# Sixteen positions of doubt: a minibinder on a bacterial receiver proteinPlease disregard the title above, which is inaccurate. The document starts here.

# Substitutions in a minibinder against a bacterial receiver protein

An arginine stands in a loop of the target, its positive charge within reach of anything that settles on the neighbouring helices. It gives this site its character: a binder must answer that charge while also covering the greasy and mixed surfaces around it. The target is a response regulator receiver protein from Arcanobacterium haemolyticum, a member of a family that bacteria use to relay signals. Every structure described here is a model, and every verdict on binding comes from computation, not from an experiment. Whether any of these designs binds in reality is unknown.

Target sequence: MDTTKKILVYSDNSDVRESVKRAVGRKVGHTSTPIEWVEGATPDGTILKIREAEEACEPFDLLILDAETPKLGGIGLGKMVRDEINEEIPYIVLIARPQDEWLARVARPEAILNYPTDLPQLTTSVESLIG

Starting binder, 64 residues: QSEDEKILEALIERLISLMENGDDEETIRKVYKVIKTFPVIIKRKRIRRRRKRKKKKKHKKHNN

Backbone model:
Amino acid sequence: MDTTKKILVYSDNSDVRESVKRAVGRKVGHTSTPIEWVEGATPDGTILKIREAEEACEPFDLLILDAETPKLGGIGLGKMVRDEINEEIPYIVLIARPQDEWLARVARPEAILNYPTDLPQLTTSVESLIG
Amino acid sequence: QSEDEKILEALIERLISLMENGDDEETIRKVYKVIKTFPVIIKRKRIRRRRKRKKKKKHKKHNN
Repeated sequence: MDTTKKILVYSDNSDVRESVKRAVGRKVGHTSTPIEWVEGATPDGTILKIREAEEACEPFDLLILDAETPKLGGIGLGKMVRDEINEEIPYIVLIARPQDEWLARVARPEAILNYPTDLPQLTTSVESLIG
Repeated sequence: QSEDEKILEALIERLISLMENGDDEETIRKVYKVIKTFPVIIKRKRIRRRRKRKKKKKHKKHNN
């Protein structure tokens, strides 16, 4: 069977999570590869899901992380995952303010996109990273 | 000496500059949250430095 790609979208805001899933859709770009979406709304819940996927030997293929999430934003969460869980998982950071780009770069994400402005480009980034 | 220590030092210097230049509180808060993701051992060194600075200021206040 195909290699279903597992993508986690992290934001406390359900509108952000739904907009991301809608913008990317159920397949990787213009390929036939299906996407399994997993949502994370809180830092601890999201970290648990990522660790459980590691323990099951089915790591996420991509993380899409909202920098605006309270307590632990997407920049910090991405850094923690790379440092403590799995350094191989690519991730995209969504920023609300262009002036936060320099800080997002500290986490060394594969891409930094402005939300919601860059949503049309999101599927291209996803296909480039995991397609 | 580690790459993480170099990055943390640069972030702290940037944070101090942001505070001195009166940059917005949102930026300062976000920088601080990223700093908090660094290892506990490095955070403990920073807390000890702040305690020394606070103790030094308190000592000057008593001597006034």

The arginine is the target's Arg97. In the starting model, the binder lays two helices over the site. From helix 1, Ile7 and Leu11 rest against the target's Val106, and Arg14 lies on its Trp102. The loop between the helices offers Asp24 to Arg97. Helix 2 follows with Glu26 and Thr27 beside Arg97, Lys30 between the target's acidic Glu68 and Asp100, and Val31, Val34, Thr37 and Phe38 running along the target's helices. In each trial below, the parent is the design with the best predicted binding so far.

1. What happens if the binder's Glu26, at the start of helix 2, has its charge reversed by E26R? In the parent, Glu26 forms a salt bridge with the target's Arg97 and lies along it, though it also sits near the like-charged Glu68. The variant is predicted to bind more weakly, so the parent stays. Arg26 now pairs with Glu68 but still lies against Arg97, where two positive charges meet. That repulsion, with the loss of the old salt bridge, probably outweighs the new one.

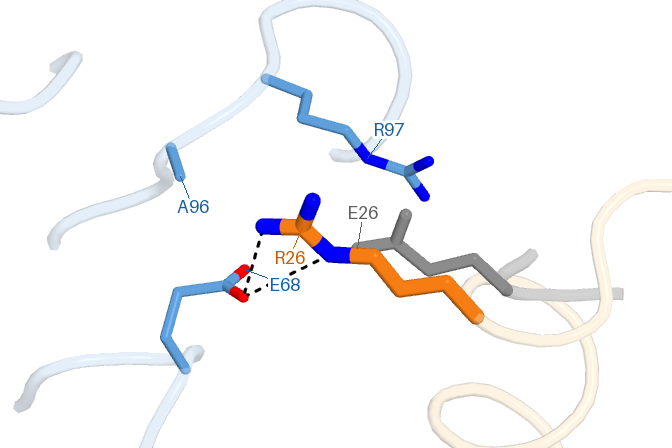
Close-up of E26R near the target's Glu68, Ala96 and Arg97, with the old side chain in gray, the new one in orange and the target's residues in blue. These views use one predicted model apiece and draw its polar contacts as dashes; the discussion ignores those that don't recur across predictions.

2. Can two polar contacts of helix 2 be replaced together, by T27Q and K30H? The binder's Thr27 hydrogen-bonds to Arg97, while Lys30 forms salt bridges with Glu68 and Asp100, despite having Arg97 nearby. Computed binding goes down by a large margin, and the parent is kept. The model gives no dependable placement for the new side chains, so their contacts can't be read. One likely factor is charge, since histidine is mostly neutral and would answer the two acids poorly, but the trial doesn't separate the two substitutions.

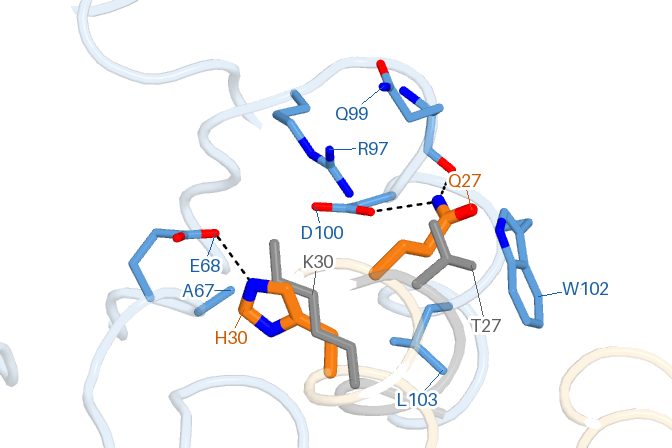
Close-up of K30H and T27Q, with the target's Glu68, Arg97, Asp100 and Trp102 among the residues drawn.

3. Would an aromatic at position 30 and a polar side chain at position 38 serve better, through K30Y and F38Q? Lys30 holds Glu68 and Asp100 as before, and Phe38, further along helix 2, covers the target's Lys79. The pair is expected to hurt binding badly, and the parent is unchanged. Again the model is too uncertain to show what the new residues touch. Tyrosine lacks lysine's positive charge, which may matter beside two acids, but the share owed to each substitution is unknown.

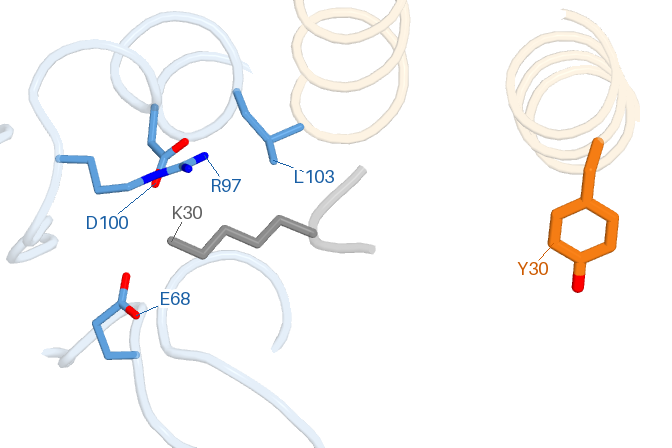
Close-up of K30Y laid onto the earlier design's pose, with the target's Glu68, Arg97, Asp100 and Leu103.

4. What do larger aromatics do at both ends of the interface, with D4F and F38W? The binder's Asp4, near the start of helix 1, sits close to the target's Asp83, an acid facing an acid. Phe38 lies over Lys79. This double variant is predicted to bind more weakly than the parent, which remains in place. Phe4 only grazes Lys79 and Asp83, and Trp38 still covers Lys79. The binder settles differently on the target, and its Lys33 gains a hydrogen bond to the backbone of Thr69. Added bulk may have forced the shift, though neither substitution can be singled out.

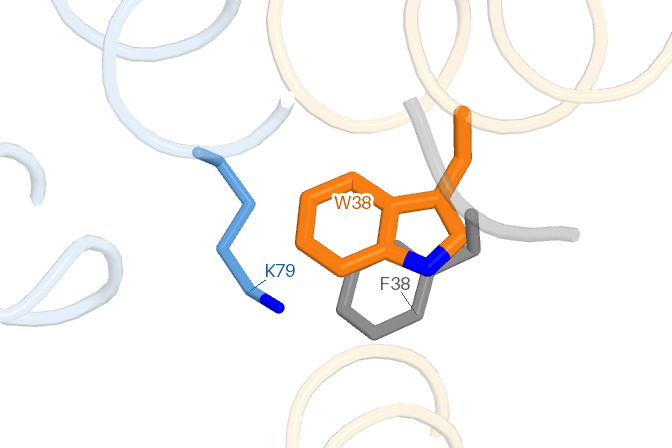
Close-up of F38W beside the target's Lys79.

5. What if Asp4 changes only its charge, through D4N? Asparagine is nearly the same size as aspartate but neutral, and the old residue sat near the target's Asp83. This time computed binding goes up, and the D4N design becomes the new parent. Asn4 makes only slight contact with Lys79 and Asp83, so the gain doesn't come from a strong new interaction. Relief of the repulsion between two negative charges is the likely reason.

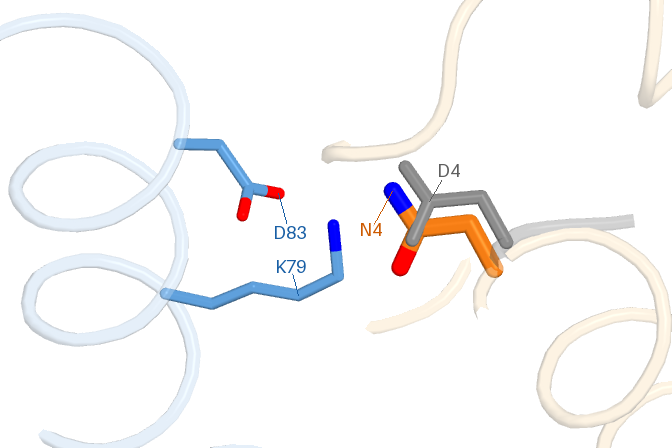
Close-up of D4N near the target's Lys79 and Asp83.

6. Can the greasy contacts be reshaped by I7F and F38I together? The binder's Ile7, in helix 1, rests on Val106, and Phe38 covers Lys79. The new pair is predicted to bind much more weakly, so the D4N design stays as parent. Phe7 reaches Val106 and also Arg108, while Ile38 just brushes Lys79. Nearby, the binder's Thr37 trades its contact with the target's Met80 for one with Leu72. A larger residue at 7 and a lost aromatic ring at 38 are both suspects, and the trial cannot choose between them.

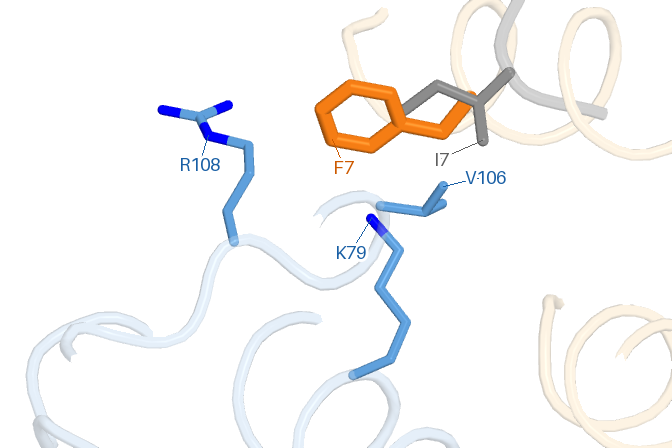
Close-up of I7F with the target's Lys79, Val106 and Arg108.

7. Is methionine a fair stand-in for leucine in the middle of helix 1, as in L11M? In this parent, Leu11 touches both Trp102 and Val106 of the target. The substitution is expected to hurt, and it isn't carried forward. Met11 keeps Val106 but loses Trp102. That missing contact is a plausible reason for the weaker prediction.

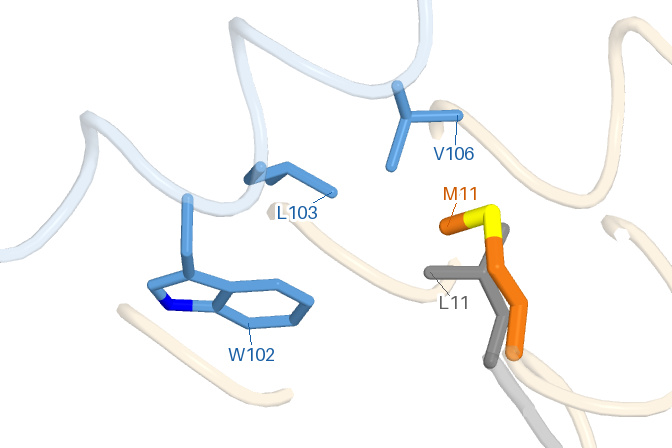
Close-up of L11M with the target's Trp102, Leu103 and Val106.

8. How much does a salt bridge at the edge matter? E3V removes the binder's Glu3, which pairs with the target's Arg108 near the start of helix 1. Computed binding is about the same, and the parent keeps its glutamate. Val3 has little contact with Arg108. The salt bridge may therefore contribute little overall, perhaps because such a charge pair at an edge is exposed to water.

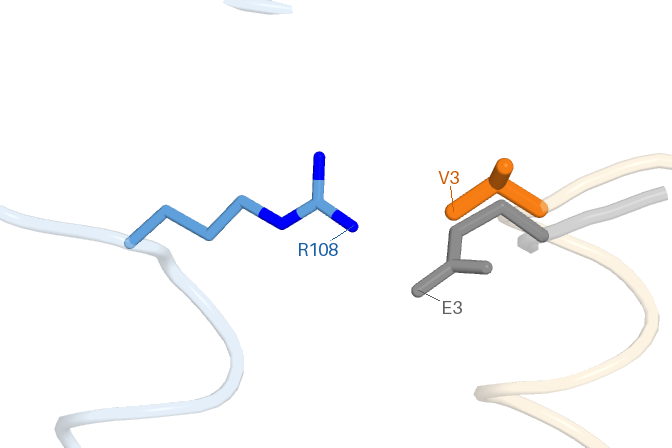
Close-up of E3V beside the target's Arg108.

9. Could Lys30 give up its charge for a greasy side chain, with K30L alone? The lysine bridges Glu68 and Asp100, with Arg97 close by. The variant is predicted to bind more weakly, leaving the parent as it was. Leu30 lies against Asp100 and Leu103. Elsewhere, the binder's Asn4 gains a hydrogen bond to Asp83, and Lys33 gains two to the backbone of Ala67 and Thr69, while Thr37 loses Met80. Those gains evidently do not make up for the loss, which probably reflects the two missing salt bridges.

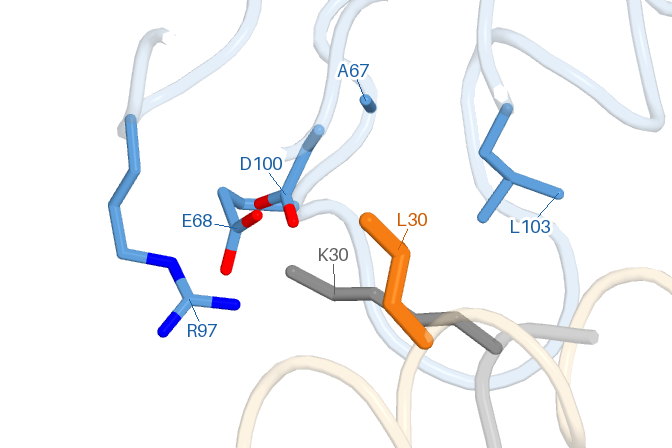
Close-up of K30L with the target's Ala67, Glu68, Arg97, Asp100 and Leu103.

10. Do conservative changes keep two charged positions working, in R14K with E26D? The binder's Arg14 lies on Trp102, and Glu26 pairs with Arg97. Each replacement keeps the sign of the charge. Even so, computed binding goes down, and the parent holds. Lys14 still rests on Trp102, but Asp26 hardly meets Arg97 and its salt bridge is gone. Aspartate's shorter side chain may explain that lost reach, though the change at 14 could also contribute to the result.

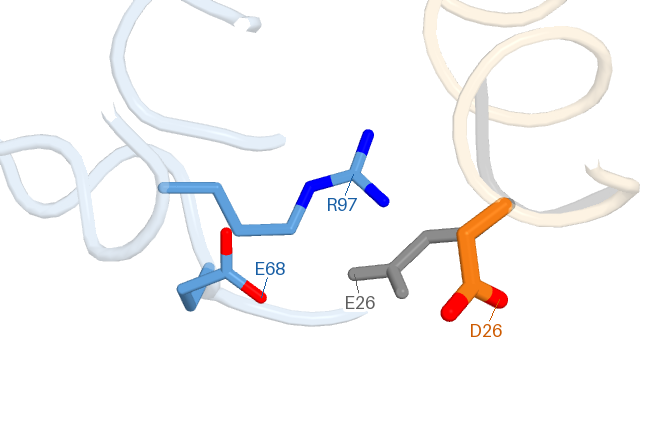
Close-up of E26D with the target's Glu68 and Arg97.

11. What follows from trimming Ile7 and reshaping a residue off the interface, through I7V and M19I? Ile7 lies on Val106, whereas Met19, late in helix 1, has no lasting contact with the target. Together the two are expected to help, and both pass into the new parent. Val7 touches Val106 only lightly, and Ile19 still has no settled contact. The interface thus offers no clear explanation. Better packing within the binder itself is possible, but the contacts don't show it, and the credit cannot be divided.

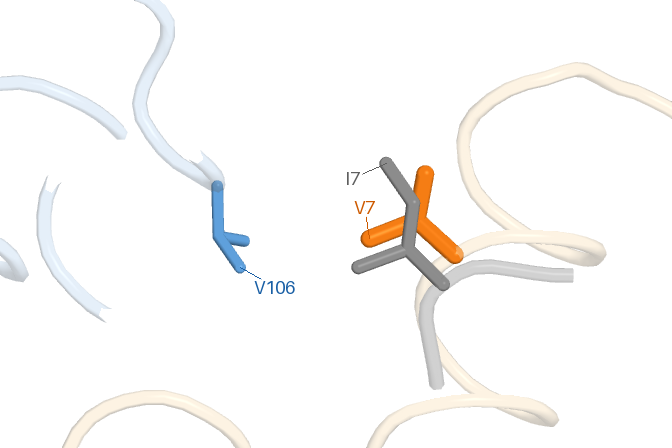
Close-up of I7V beside the target's Val106.

12. Is the hydroxyl all that counts at position 27? T27S keeps it and drops a methyl group, while the old threonine hydrogen-bonds to Arg97. Predicted binding is weaker, so threonine stays in the parent. Ser27 retains the hydrogen bond, which means that contact alone cannot account for the result. The binder's Glu26 now comes near the target's Asp100, and this meeting of like charges may be part of the cost.

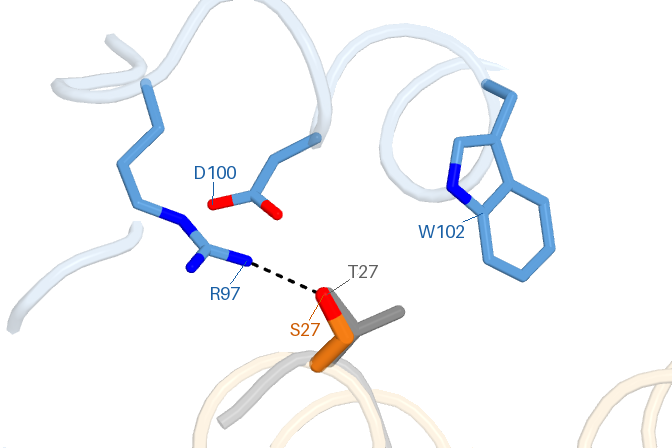
Close-up of T27S with the target's Arg97, Asp100 and Trp102.

13. What if the hydroxyl at position 37 gives way to a methyl, in T37V? The binder's Thr37, in the second half of helix 2, rests against Gly76. Valine has much the same size but no polar group. The variant is predicted to bind more tightly and becomes the parent. Val37 touches both Gly76 and Met80. Asn4 also gains a hydrogen bond to Asp83, and Lys33 gains two to the backbone of Ala67 and Thr69. A greasier side chain beside Met80 is a reasonable explanation, although the same distant hydrogen bonds appeared with K30L, where the prediction was worse.

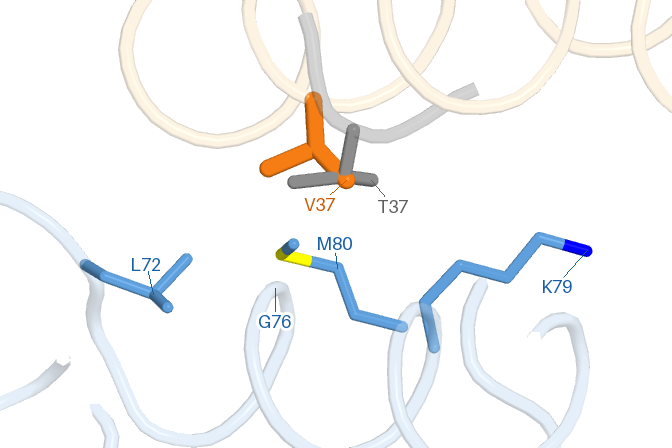
Close-up of T37V with the target's Leu72, Gly76, Lys79 and Met80.

14. Can Ile41, one turn further along helix 2, also be made smaller, by I41V? The isoleucine spans Lys79, Met80 and Asp83. Computed binding goes down, and the parent retains isoleucine. Val41 reaches only Asp83, and Lys33 loses its backbone hydrogen bonds to Ala67 and Thr69 along with its contact with Lys71. The shorter side chain probably covers too little of the surface here.

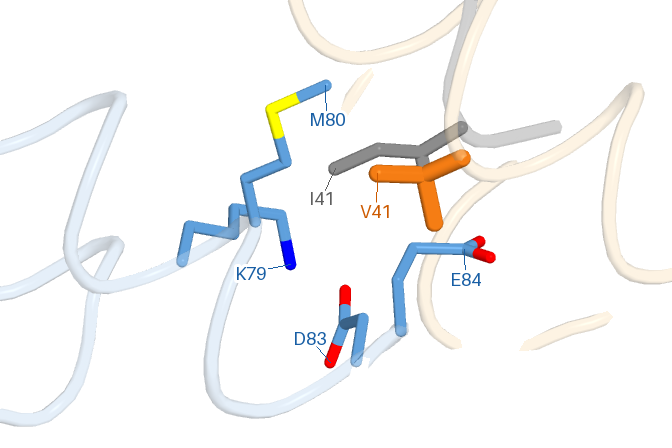
Close-up of I41V with the target's Lys79, Met80, Asp83 and Glu84.

15. Does E26R fare differently now that the parent has changed at four positions? Glu26 still pairs with Arg97 and still sits near Glu68. The substitution is again expected to hurt, and the parent is retained. As before, Arg26 pairs with Glu68 while crowding the like-charged Arg97. Lys33 also loses its hydrogen bond to the backbone of Ala67 and its contact with Lys71. Repulsion from Arg97 remains the simplest reading.

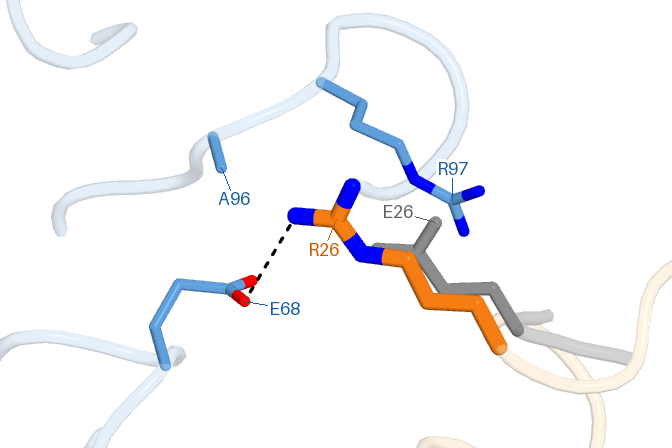
Close-up of E26R in the later parent, with the target's Glu68, Ala96 and Arg97.

16. And if the charge at position 14 is removed while Glu26 is shortened, through R14V and E26D? Arg14 lies over Trp102, and Glu26 holds Arg97. The pair is predicted to bind far more weakly, so the parent stands. Val14 still touches Trp102, but Asp26 has only slight contact with Arg97, and Lys33 loses both backbone hydrogen bonds. The lost salt bridge at 26 likely contributes, but the effect of each substitution remains unseparated.

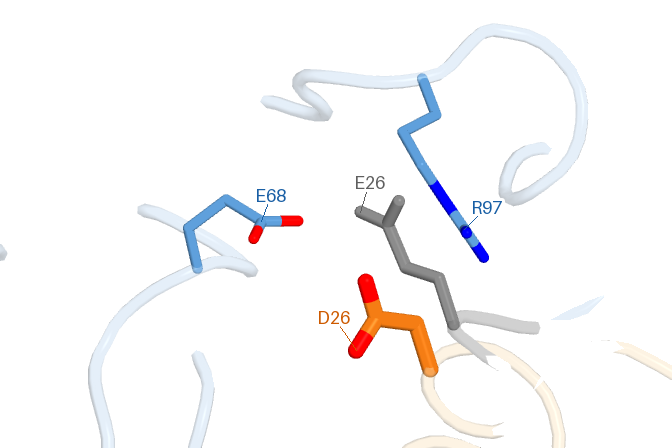
Close-up of E26D in the later parent, with the target's Glu68 and Arg97.

The overall best is therefore the parent set by T37V. It carries D4N, I7V, M19I and T37V, and is predicted to bind far more tightly than the starting design.

Final binder: QSENEKVLEALIERLISLIENGDDEETIRKVYKVIKVFPVIIKRKRIRRRRKRKKKKKHKKHNN

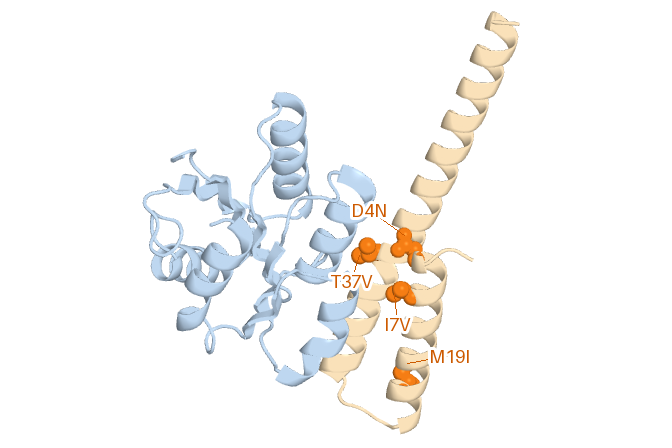
The whole final complex, with the target in pale blue, the binder in pale orange and the side chains that differ from the start shown as orange spheres.

What does this target want from a binder? Around Arg97, the predictions favor negative charge with enough reach: glutamate at 26, where arginine did worse twice and aspartate did worse in both pairs that carried it. Threonine at 27 is favored over serine, even though both hydrogen-bond to Arg97. Position 30 faces Glu68 and Asp100 and calls for a positive side chain; leucine alone was worse, and the pairs with histidine or tyrosine were much worse.

Along the greasier stretch, shape matters. Leucine at 11 and isoleucine at 41 are favored over the single alternatives tried, while valine at 37 suits Gly76 and Met80 better than threonine. Phenylalanine at 38 remains the safest choice, yet its replacements were only tested in company. The same caution applies to arginine at 14 over Trp102, and to valine at 7, which arrived with M19I.

Near Asp83, a neutral asparagine at 4 is favored over another acid. Glutamate at 3 appears optional. Above all, the predictions advise against placing like charges together, shortening a side chain that must reach its partner, or counting a new hydrogen bond as proof of a better design.